The binder covers a mostly hydrophobic surface of EthD, the ethyl tert-butyl ether degradation protein from Pseudomonadota. The site runs along a helical stretch, through the loop that follows it and onto a neighbouring strand, where acidic side chains border the nonpolar ones. The binder is an 84-residue helical miniprotein.

Target sequence: MGTPVILASAYYPYSAGARFDFDYYRQQHLTMVHRLLSPYGLLRSEVVRGLPSPDGNSPRYLAVGLLHFADPQRLADGLAAHGAEILADVSNYTDLSPDIQFAEVLP

Starting binder: MLTEQSEIYLLIAAALLDAFAAAVRGLPLPAVRQFYKQFRRLLRQLDNYARRNPDFARRIREYQERFRENEREFREVIRRKRRR

Predicted structure:
Amino acid sequence: MGTPVILASAYYPYSAGARFDFDYYRQQHLTMVHRLLSPYGLLRSEVVRGLPSPDGNSPRYLAVGLLHFADPQRLADGLAAHGAEILADVSNYTDLSPDIQFAEVLP
Amino acid sequence: MLTEQSEIYLLIAAALLDAFAAAVRGLPLPAVRQFYKQFRRLLRQLDNYARRNPDFARRIREYQERFRENEREFREVIRRKRRR
Repeated sequence: MGTPVILASAYYPYSAGARFDFDYYRQQHLTMVHRLLSPYGLLRSEVVRGLPSPDGNSPRYLAVGLLHFADPQRLADGLAAHGAEILADVSNYTDLSPDIQFAEVLP
Repeated sequence: MLTEQSEIYLLIAAALLDAFAAAVRGLPLPAVRQFYKQFRRLLRQLDNYARRNPDFARRIREYQERFRENEREFREVIRRKRRR
């Protein structure tokens, strides 16, 4: 009960003209991620599209992918088992390379 | 910083470094270079944390050969893709 929920974030930096296929991400990539990582404690996922800043400039990130995991050990086990396959799928929906961050979700 | 959290951080980081090294064989060179930047960034973050945390520094030494092997893999993939 005391282990923290871990948020794995993939930040896709904005680049003018960069391809990011949100339909593939939502329909294919996340489907694969849930199939492979639900046994490893994946609780939910989201993708968000960056909005322009209030002054009309491009967002810092074109997209952010978000994965919630029940605990850090299961996340690590899932990455060991399936991380390479998941990362290799990135080129199927974008030419961008995500910046990845792990965080503890606070209560 | 709890010691337990530091162990978990190392475990996740090591698994991610392995995943980066394994994933890039099938990727085009620009993607490989971007993942290498992230790989190197994570290694620097681990080193920085180790400098502030002696227990972590001791633990990370147990992973050093694994990290070196992963970096060799990355560098070989980049070399091969430059030649096409």

At the start, the binder's first helix lays Ile8, Leu11, Ile12, Ala15, Leu16, Ala19, Phe20 and Ala23 against the target's helical stretch from Pro72 to Leu87 and its strand residues Ile100 and Phe102. Binder Leu27, in the connecting loop, meets target Ala88. From the second helix, Gln34, Phe35 and Arg41 reach the target's Ser97, Val90 and Asp99, respectively.

All structures and outcomes here are computed predictions of binding, with nothing measured at the bench. Each candidate carries one or more swaps in the binder and is compared with the incumbent, the best design up to that point.

A22F with Q38N gives a large predicted loss against the starting design. Binder Ala22 only grazes the target's Ala84, while Gln38 lies loosely over its Ser97 to Ile100 segment. One swap adds an aromatic ring and the other shortens an amide side chain, but the candidate cannot be placed reliably on the target, and neither can be singled out.

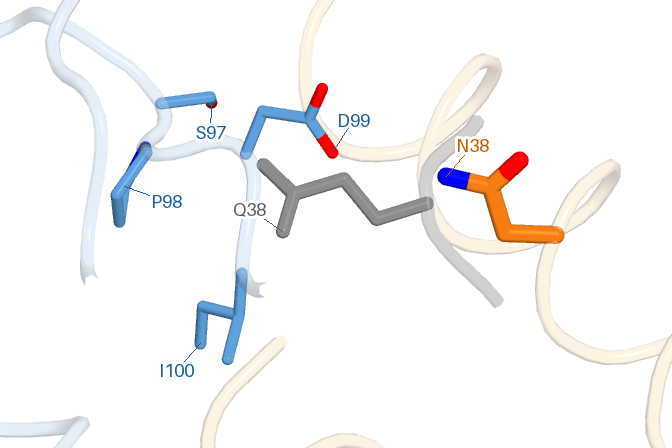
Q38N beside target Ser97, Pro98, Asp99 and Ile100, with the old side chain gray, the new one orange and the target's residues blue. Here and below, any dashes link polar atoms that lie close in one sampled model; the discussion ignores those that don't recur across predictions.

A23N, on its own, ranks far lower. Binder Ala23 rests against the target's Ala84, and with asparagine there the model finds no convincing complex. A close approach between methyl groups probably leaves little room for a larger, polar side chain.

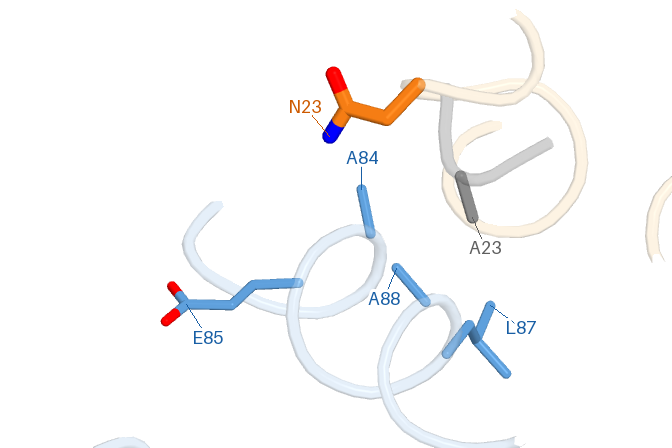
A23N, laid onto the incumbent's pose, near target Ala84, Glu85, Leu87 and Ala88.

Together, I8R, Q34E and F35L bring a predicted gain, and this candidate becomes the incumbent. Binder Arg8 keeps the isoleucine's contact with target Pro72, adds Pro4 and forms a salt bridge with Glu104. Arginine suits such a spot because its long aliphatic stem can lie on prolines while its charged tip reaches an acid. On the second helix, Glu34 hydrogen-bonds to target Ser97, whereas Leu35 gives up the phenylalanine's contact with Val90. The credit belongs to the set.

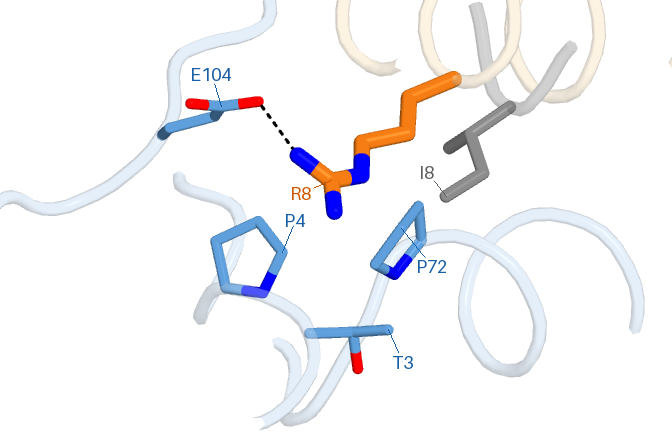
I8R among target Thr3, Pro4, Pro72 and Glu104.

The pair R8I and F20L is predicted to be tolerated, ranking about level, so the incumbent stays. Binder Ile8 touches target Pro4 and Pro72 without the bridge to Glu104, and Leu20 meets target Leu87 as the phenylalanine does. Unless the swaps offset each other, neither that salt bridge nor the aromatic ring is essential.

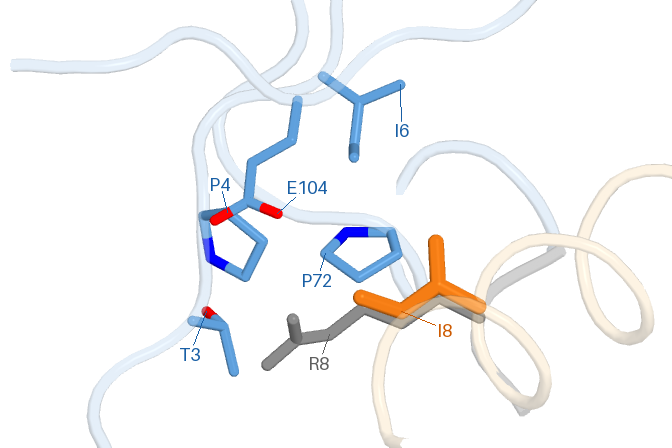
R8I with target Thr3, Pro4, Ile6, Pro72 and Glu104.

A large predicted loss follows from L11F with K37R. Binder Phe11 keeps the leucine's contacts with target Gln73 and Ala76 but loses Pro72, and Arg37 only brushes Ser97. Further along, binder Ile12, Ala15 and Leu16 lose target Pro72, Leu79 and Ile100, respectively, while new contacts appear around target Ala80, Ala84 and Ala88. This suggests that the first helix shifts in its seat, perhaps to accommodate the ring.

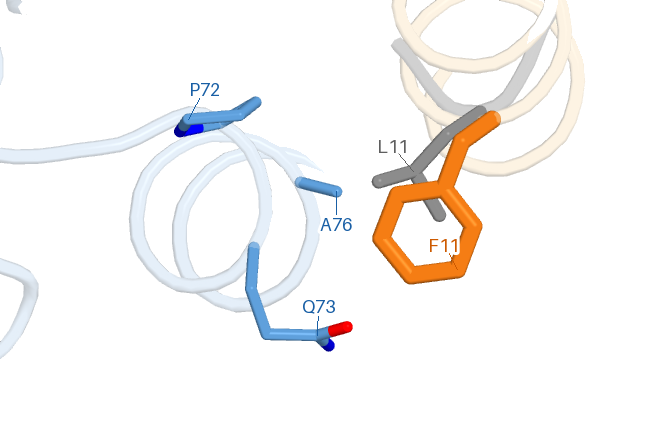
L11F facing target Pro72, Gln73 and Ala76.

The candidate carrying A19E, E34A and K37F ranks far below the incumbent. It has no dependable pose, so the reasons are inferred from the old contacts. Binder Ala19 sits on target Gly83, where glutamate would push bulk and charge against the helix backbone. Ala34 cannot keep the side-chain hydrogen bond to target Ser97, and Phe37 replaces a lysine that has no stable partner.

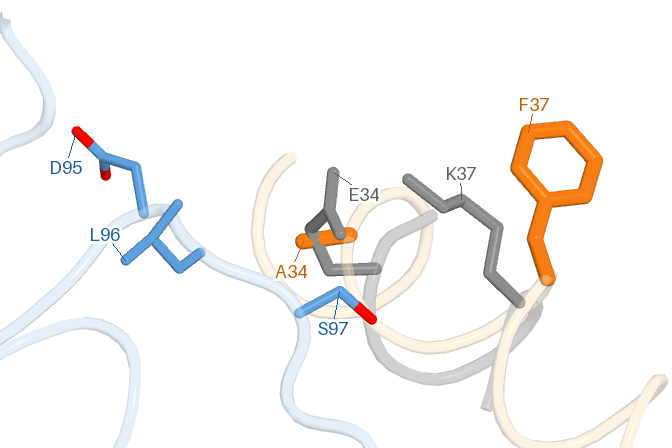
E34A and K37F, laid onto the incumbent's pose, near target Asp95, Leu96 and Ser97.

A22R with L27I leaves the ranking essentially unchanged and is not kept. Binder Arg22 skims the target's Ala80 and Ala84, and Ile27 takes over the leucine's contact with Ala88. Position 22 appears peripheral enough for a long, flexible side chain, and either aliphatic isomer seems to serve in the loop.

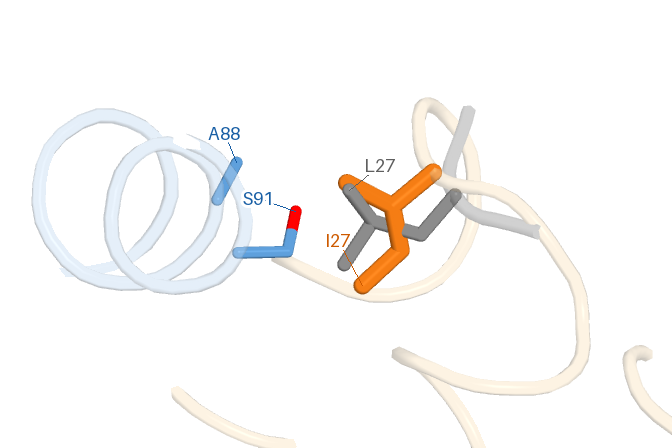
L27I next to target Ala88 and Ser91.

L11H and A19G together are predicted to be severely damaging, leaving no credible binding arrangement. Histidine puts a polar ring where binder Leu11 covers target Pro72, Gln73 and Ala76. Glycine removes the methyl group that rests on target Gly83 and also tends to loosen a helix. Either could be responsible.

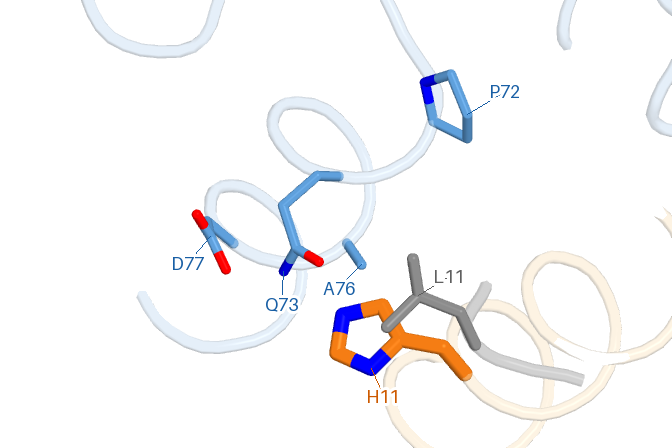
L11H, laid onto the incumbent's pose, by target Pro72, Gln73, Ala76 and Asp77.

Combining L11F, A19V and E34Q produces a large predicted loss, even though the new side chains make many contacts. Binder Val19 reaches target Leu79 and Leu87 as well as Gly83, and Gln34 hydrogen-bonds to the backbone of Thr94 and Leu96. However, binder Phe11 again misses target Pro72, and Ala15 again parts from Leu79. The recurrence points to a poorly seated first helix, although the branched valine may contribute alongside the phenylalanine.

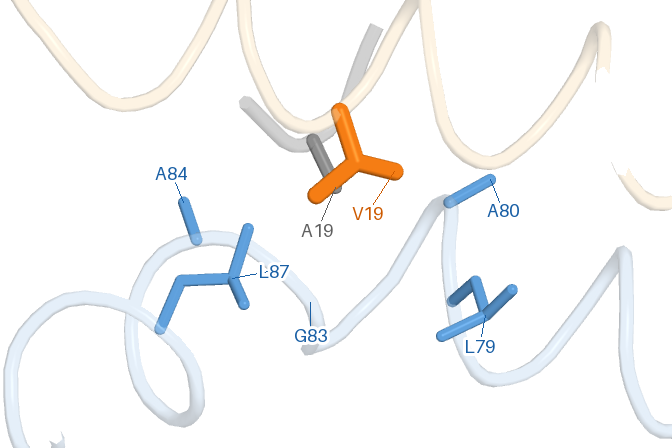
A19V among target Leu79, Ala80, Gly83, Ala84 and Leu87.

With L11A and F20L, the design ranks much lower and its position on the target becomes uncertain. Both swaps shrink hydrophobic side chains, one over target Pro72, Gln73 and Ala76 and the other over Leu87. Because F20L is tolerated in an earlier pairing, suspicion falls mainly on binder Ala11, which is probably too short to cover the leucine's patch.

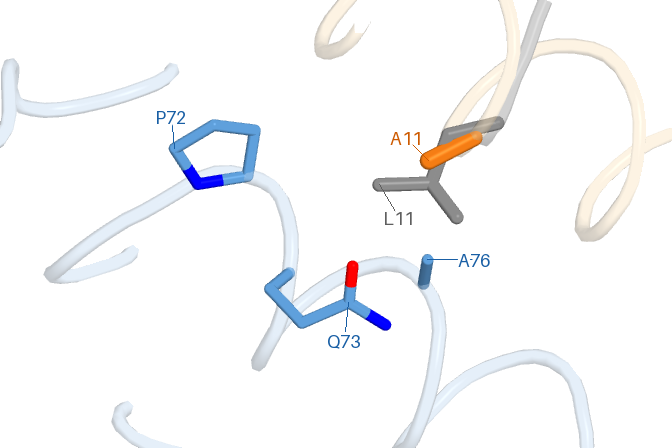
L11A opposite target Pro72, Gln73 and Ala76.

E34Q with Q45R is predicted to be advantageous, and both swaps pass into the new incumbent. Binder Gln34 nestles against the target's Asp95, Leu96 and Ser97, hydrogen-bonding to the backbone of Thr94 and Leu96 and, through a backbone bond, to Ser97. Unlike glutamate, its amide can donate to carbonyl oxygens and brings no negative charge near Asp95. Binder Arg45, replacing a glutamine with no lasting contact, takes over the salt bridge to target Asp99 from Arg41. Arg41 now bonds to the backbone of target Ser97, and binder Lys37 and Gln38 also settle against that serine. The second helix seems better anchored, though the swaps' separate shares are unknown.

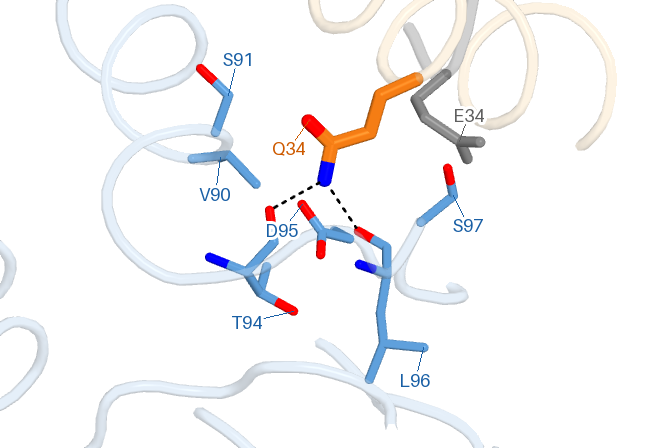
E34Q with target Val90, Ser91, Thr94, Asp95, Leu96 and Ser97.

K37H makes no appreciable difference to the prediction, and the incumbent keeps its lysine. Binder Lys37 leans on target Ser97, which the shorter histidine hardly reaches. That contact appears to be worth little.

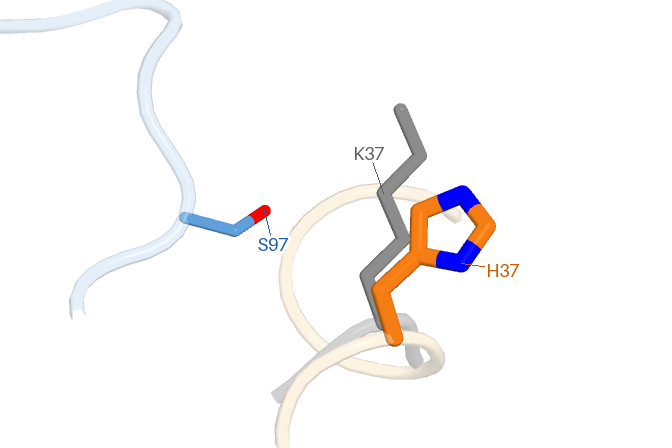
K37H beside target Ser97.

The swaps A19P, A22R and L35N add up to a large predicted loss, with no well-defined complex. Proline at binder position 19 removes a backbone hydrogen-bond donor just where the helix crosses target Gly83, making it a plausible culprit. Asn35 also puts a polar group where leucine lightly touches target Leu87. A22R is less suspect, being tolerated alongside L27I.

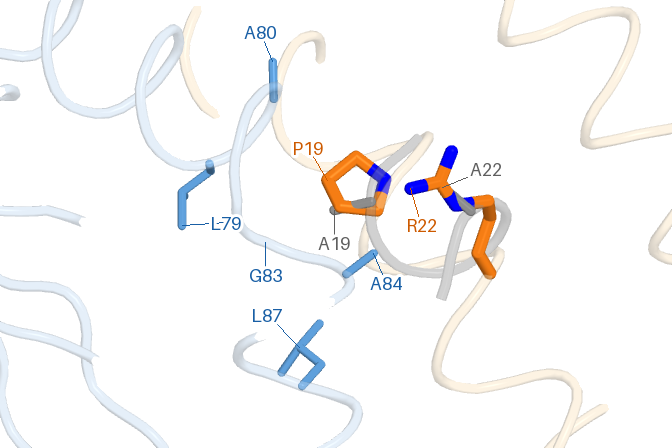
A19P and A22R near target Leu79, Ala80, Gly83, Ala84 and Leu87.

A22S plus R41G ranks about level with the incumbent and is not adopted. Binder Ser22 grazes target Ala84 much as alanine does. Gly41 loses the arginine's hydrogen bonds to the backbone of target Ser97 and Pro98, along with its contact with Asp99. The lost contacts do not explain the neutral result, though binder Arg45 may be enough to hold this end.

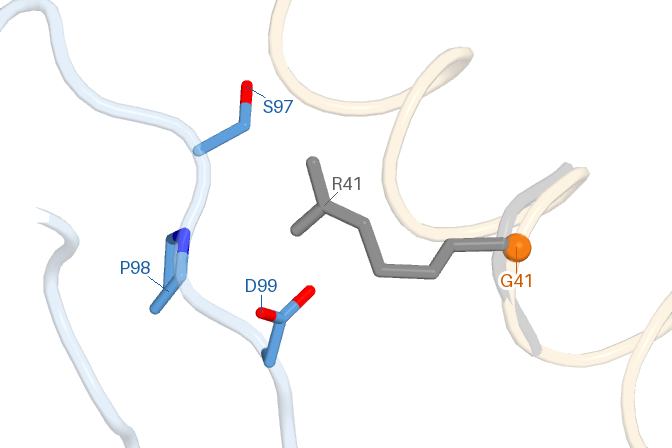
R41G across from target Ser97, Pro98 and Asp99.

A15Y, A22Y and Q34V together rank far lower, and the model cannot settle on a placement. Binder Ala15 fits closely against target Ala76 and Leu79, where tyrosine would probably crowd the helices apart. Tyr22 adds another ring at the rim, and Val34 has no amide to offer the backbone of target Thr94 and Leu96. The blame cannot be divided among them.

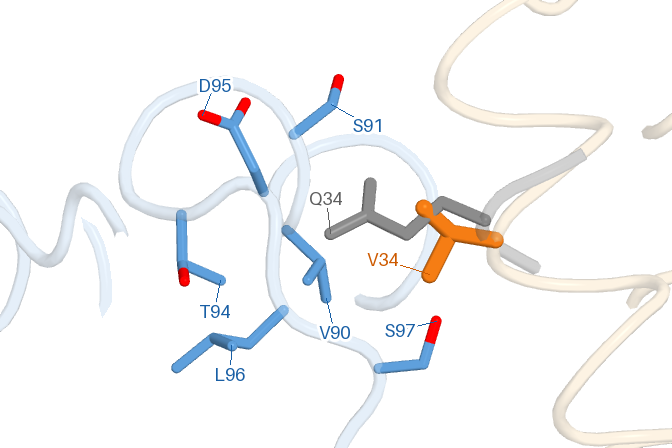
Q34V, laid onto the incumbent's pose, near target Val90, Ser91 and the loop from Thr94 to Ser97.

For R8Y with Q38R, the prediction is a large loss. Binder Tyr8 still lies on target Pro4 and Pro72 but has no salt bridge to Glu104. Arg38 trades the glutamine's snug contact with target Ser97 and Pro98 for a hydrogen bond to the Pro98 backbone. Binder Ile12, Leu16 and Leu27 also lose target Ile6, Leu79 and Ala88, respectively. Since Ile8 is tolerated without the bridge in an earlier pair, this wider loosening is the likelier explanation.

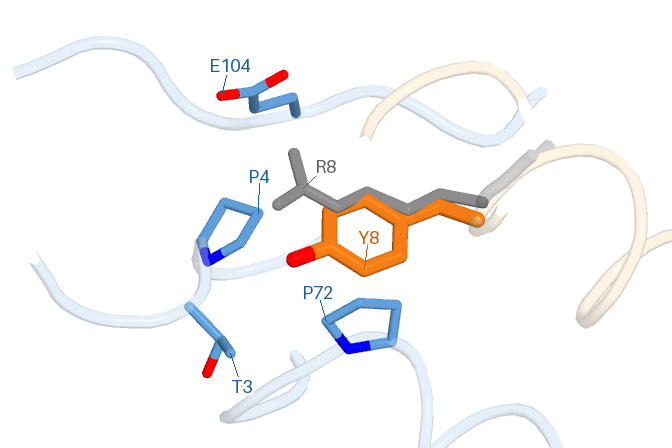
R8Y among target Thr3, Pro4, Pro72 and Glu104.

L16Y with A23R is predicted to be strongly damaging and yields no trustworthy pose. Binder Leu16 occupies a hydrophobic hollow lined by target Leu79, Leu87, Ile100 and Phe102, an unpromising place for a bigger ring and its hydroxyl. Arg23 enlarges the position facing target Ala84, where asparagine alone already fares badly.

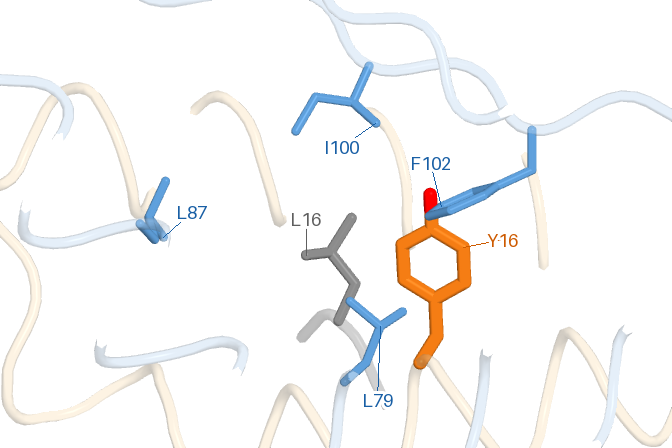
L16Y, with target Leu79, Leu87, Ile100 and Phe102.

The single swap Q34Y ranks lower. Binder Tyr34 touches target Val90, Leu96, Ser97 and Pro98 and keeps a hydrogen bond to the Leu96 backbone, but loses the glutamine's bonds to Thr94 and Ser97. Binder Lys37 also lets go of target Ser97, and Arg41 loses its Ser97 bond and its Asp99 contact. The ring seems to gain surface at the cost of the polar network along this loop.

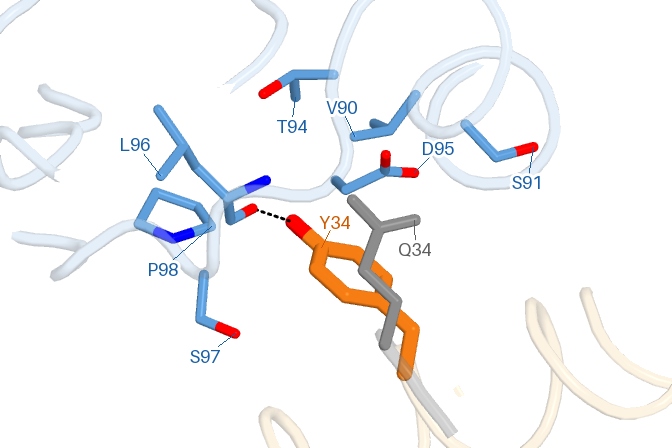
Q34Y with target Val90, Ser91 and the loop from Thr94 to Pro98.

Q38M alone delivers a predicted gain and becomes the incumbent. Binder Met38 retains the glutamine's contacts with target Ser97 and Pro98 and adds Ile100. Methionine is similarly long and flexible but nonpolar, so it probably extends the hydrophobic interface without burying an amide.

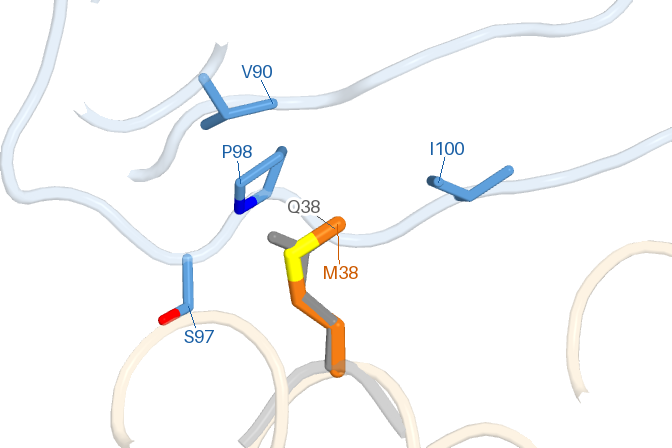
Q38M among target Val90, Ser97, Pro98 and Ile100.

This is the best design overall, ranking far above the start with a confidently predicted interface. It carries I8R, F35L, Q38M and Q45R, with position 34 back at its original glutamine.

Final binder: MLTEQSERYLLIAAALLDAFAAAVRGLPLPAVRQLYKMFRRLLRRLDNYARRNPDFARRIREYQERFRENEREFREVIRRKRRR

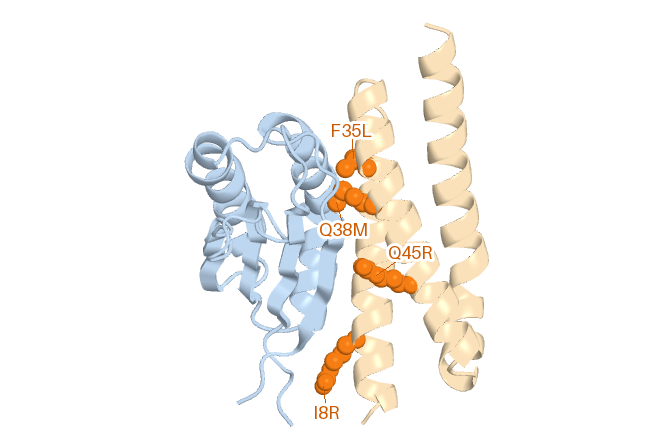
The whole final complex, with the target pale blue, the binder pale orange and the side chains that differ from the start shown as orange spheres.

For this target, the predictions favor a first helix that fits closely along the hydrophobic surface. Binder Leu11 covers target Gln73 and Ala76, while Ile12 and Leu16 reach in toward Leu75, Leu79, Ile100 and Phe102. Alanine is preferred at binder positions 15, 19 and 23, facing target Ala76, Gly83 and Ala84. Every candidate that alters position 11, 15, 16, 19 or 23 ranks far lower, although only position 23 is tested alone. Binder positions 20 and 27 accept the alternative hydrophobic side chains tried, and position 8 takes arginine or isoleucine over the target's prolines.

On the second helix, the predictions favor glutamine at 34 for the backbone of the target's loop, methionine at 38 for its Pro98 and Ile100, and arginine at 45 for its Asp99, the last supported only in combination. Binder positions 22, 37 and 41 allow some variation. The changes to avoid are added bulk or polarity at the close-fitting alanines, ring-bearing or undersized replacements for the first helix's central leucines, and a side chain at 34 that sacrifices hydrogen bonds to the loop.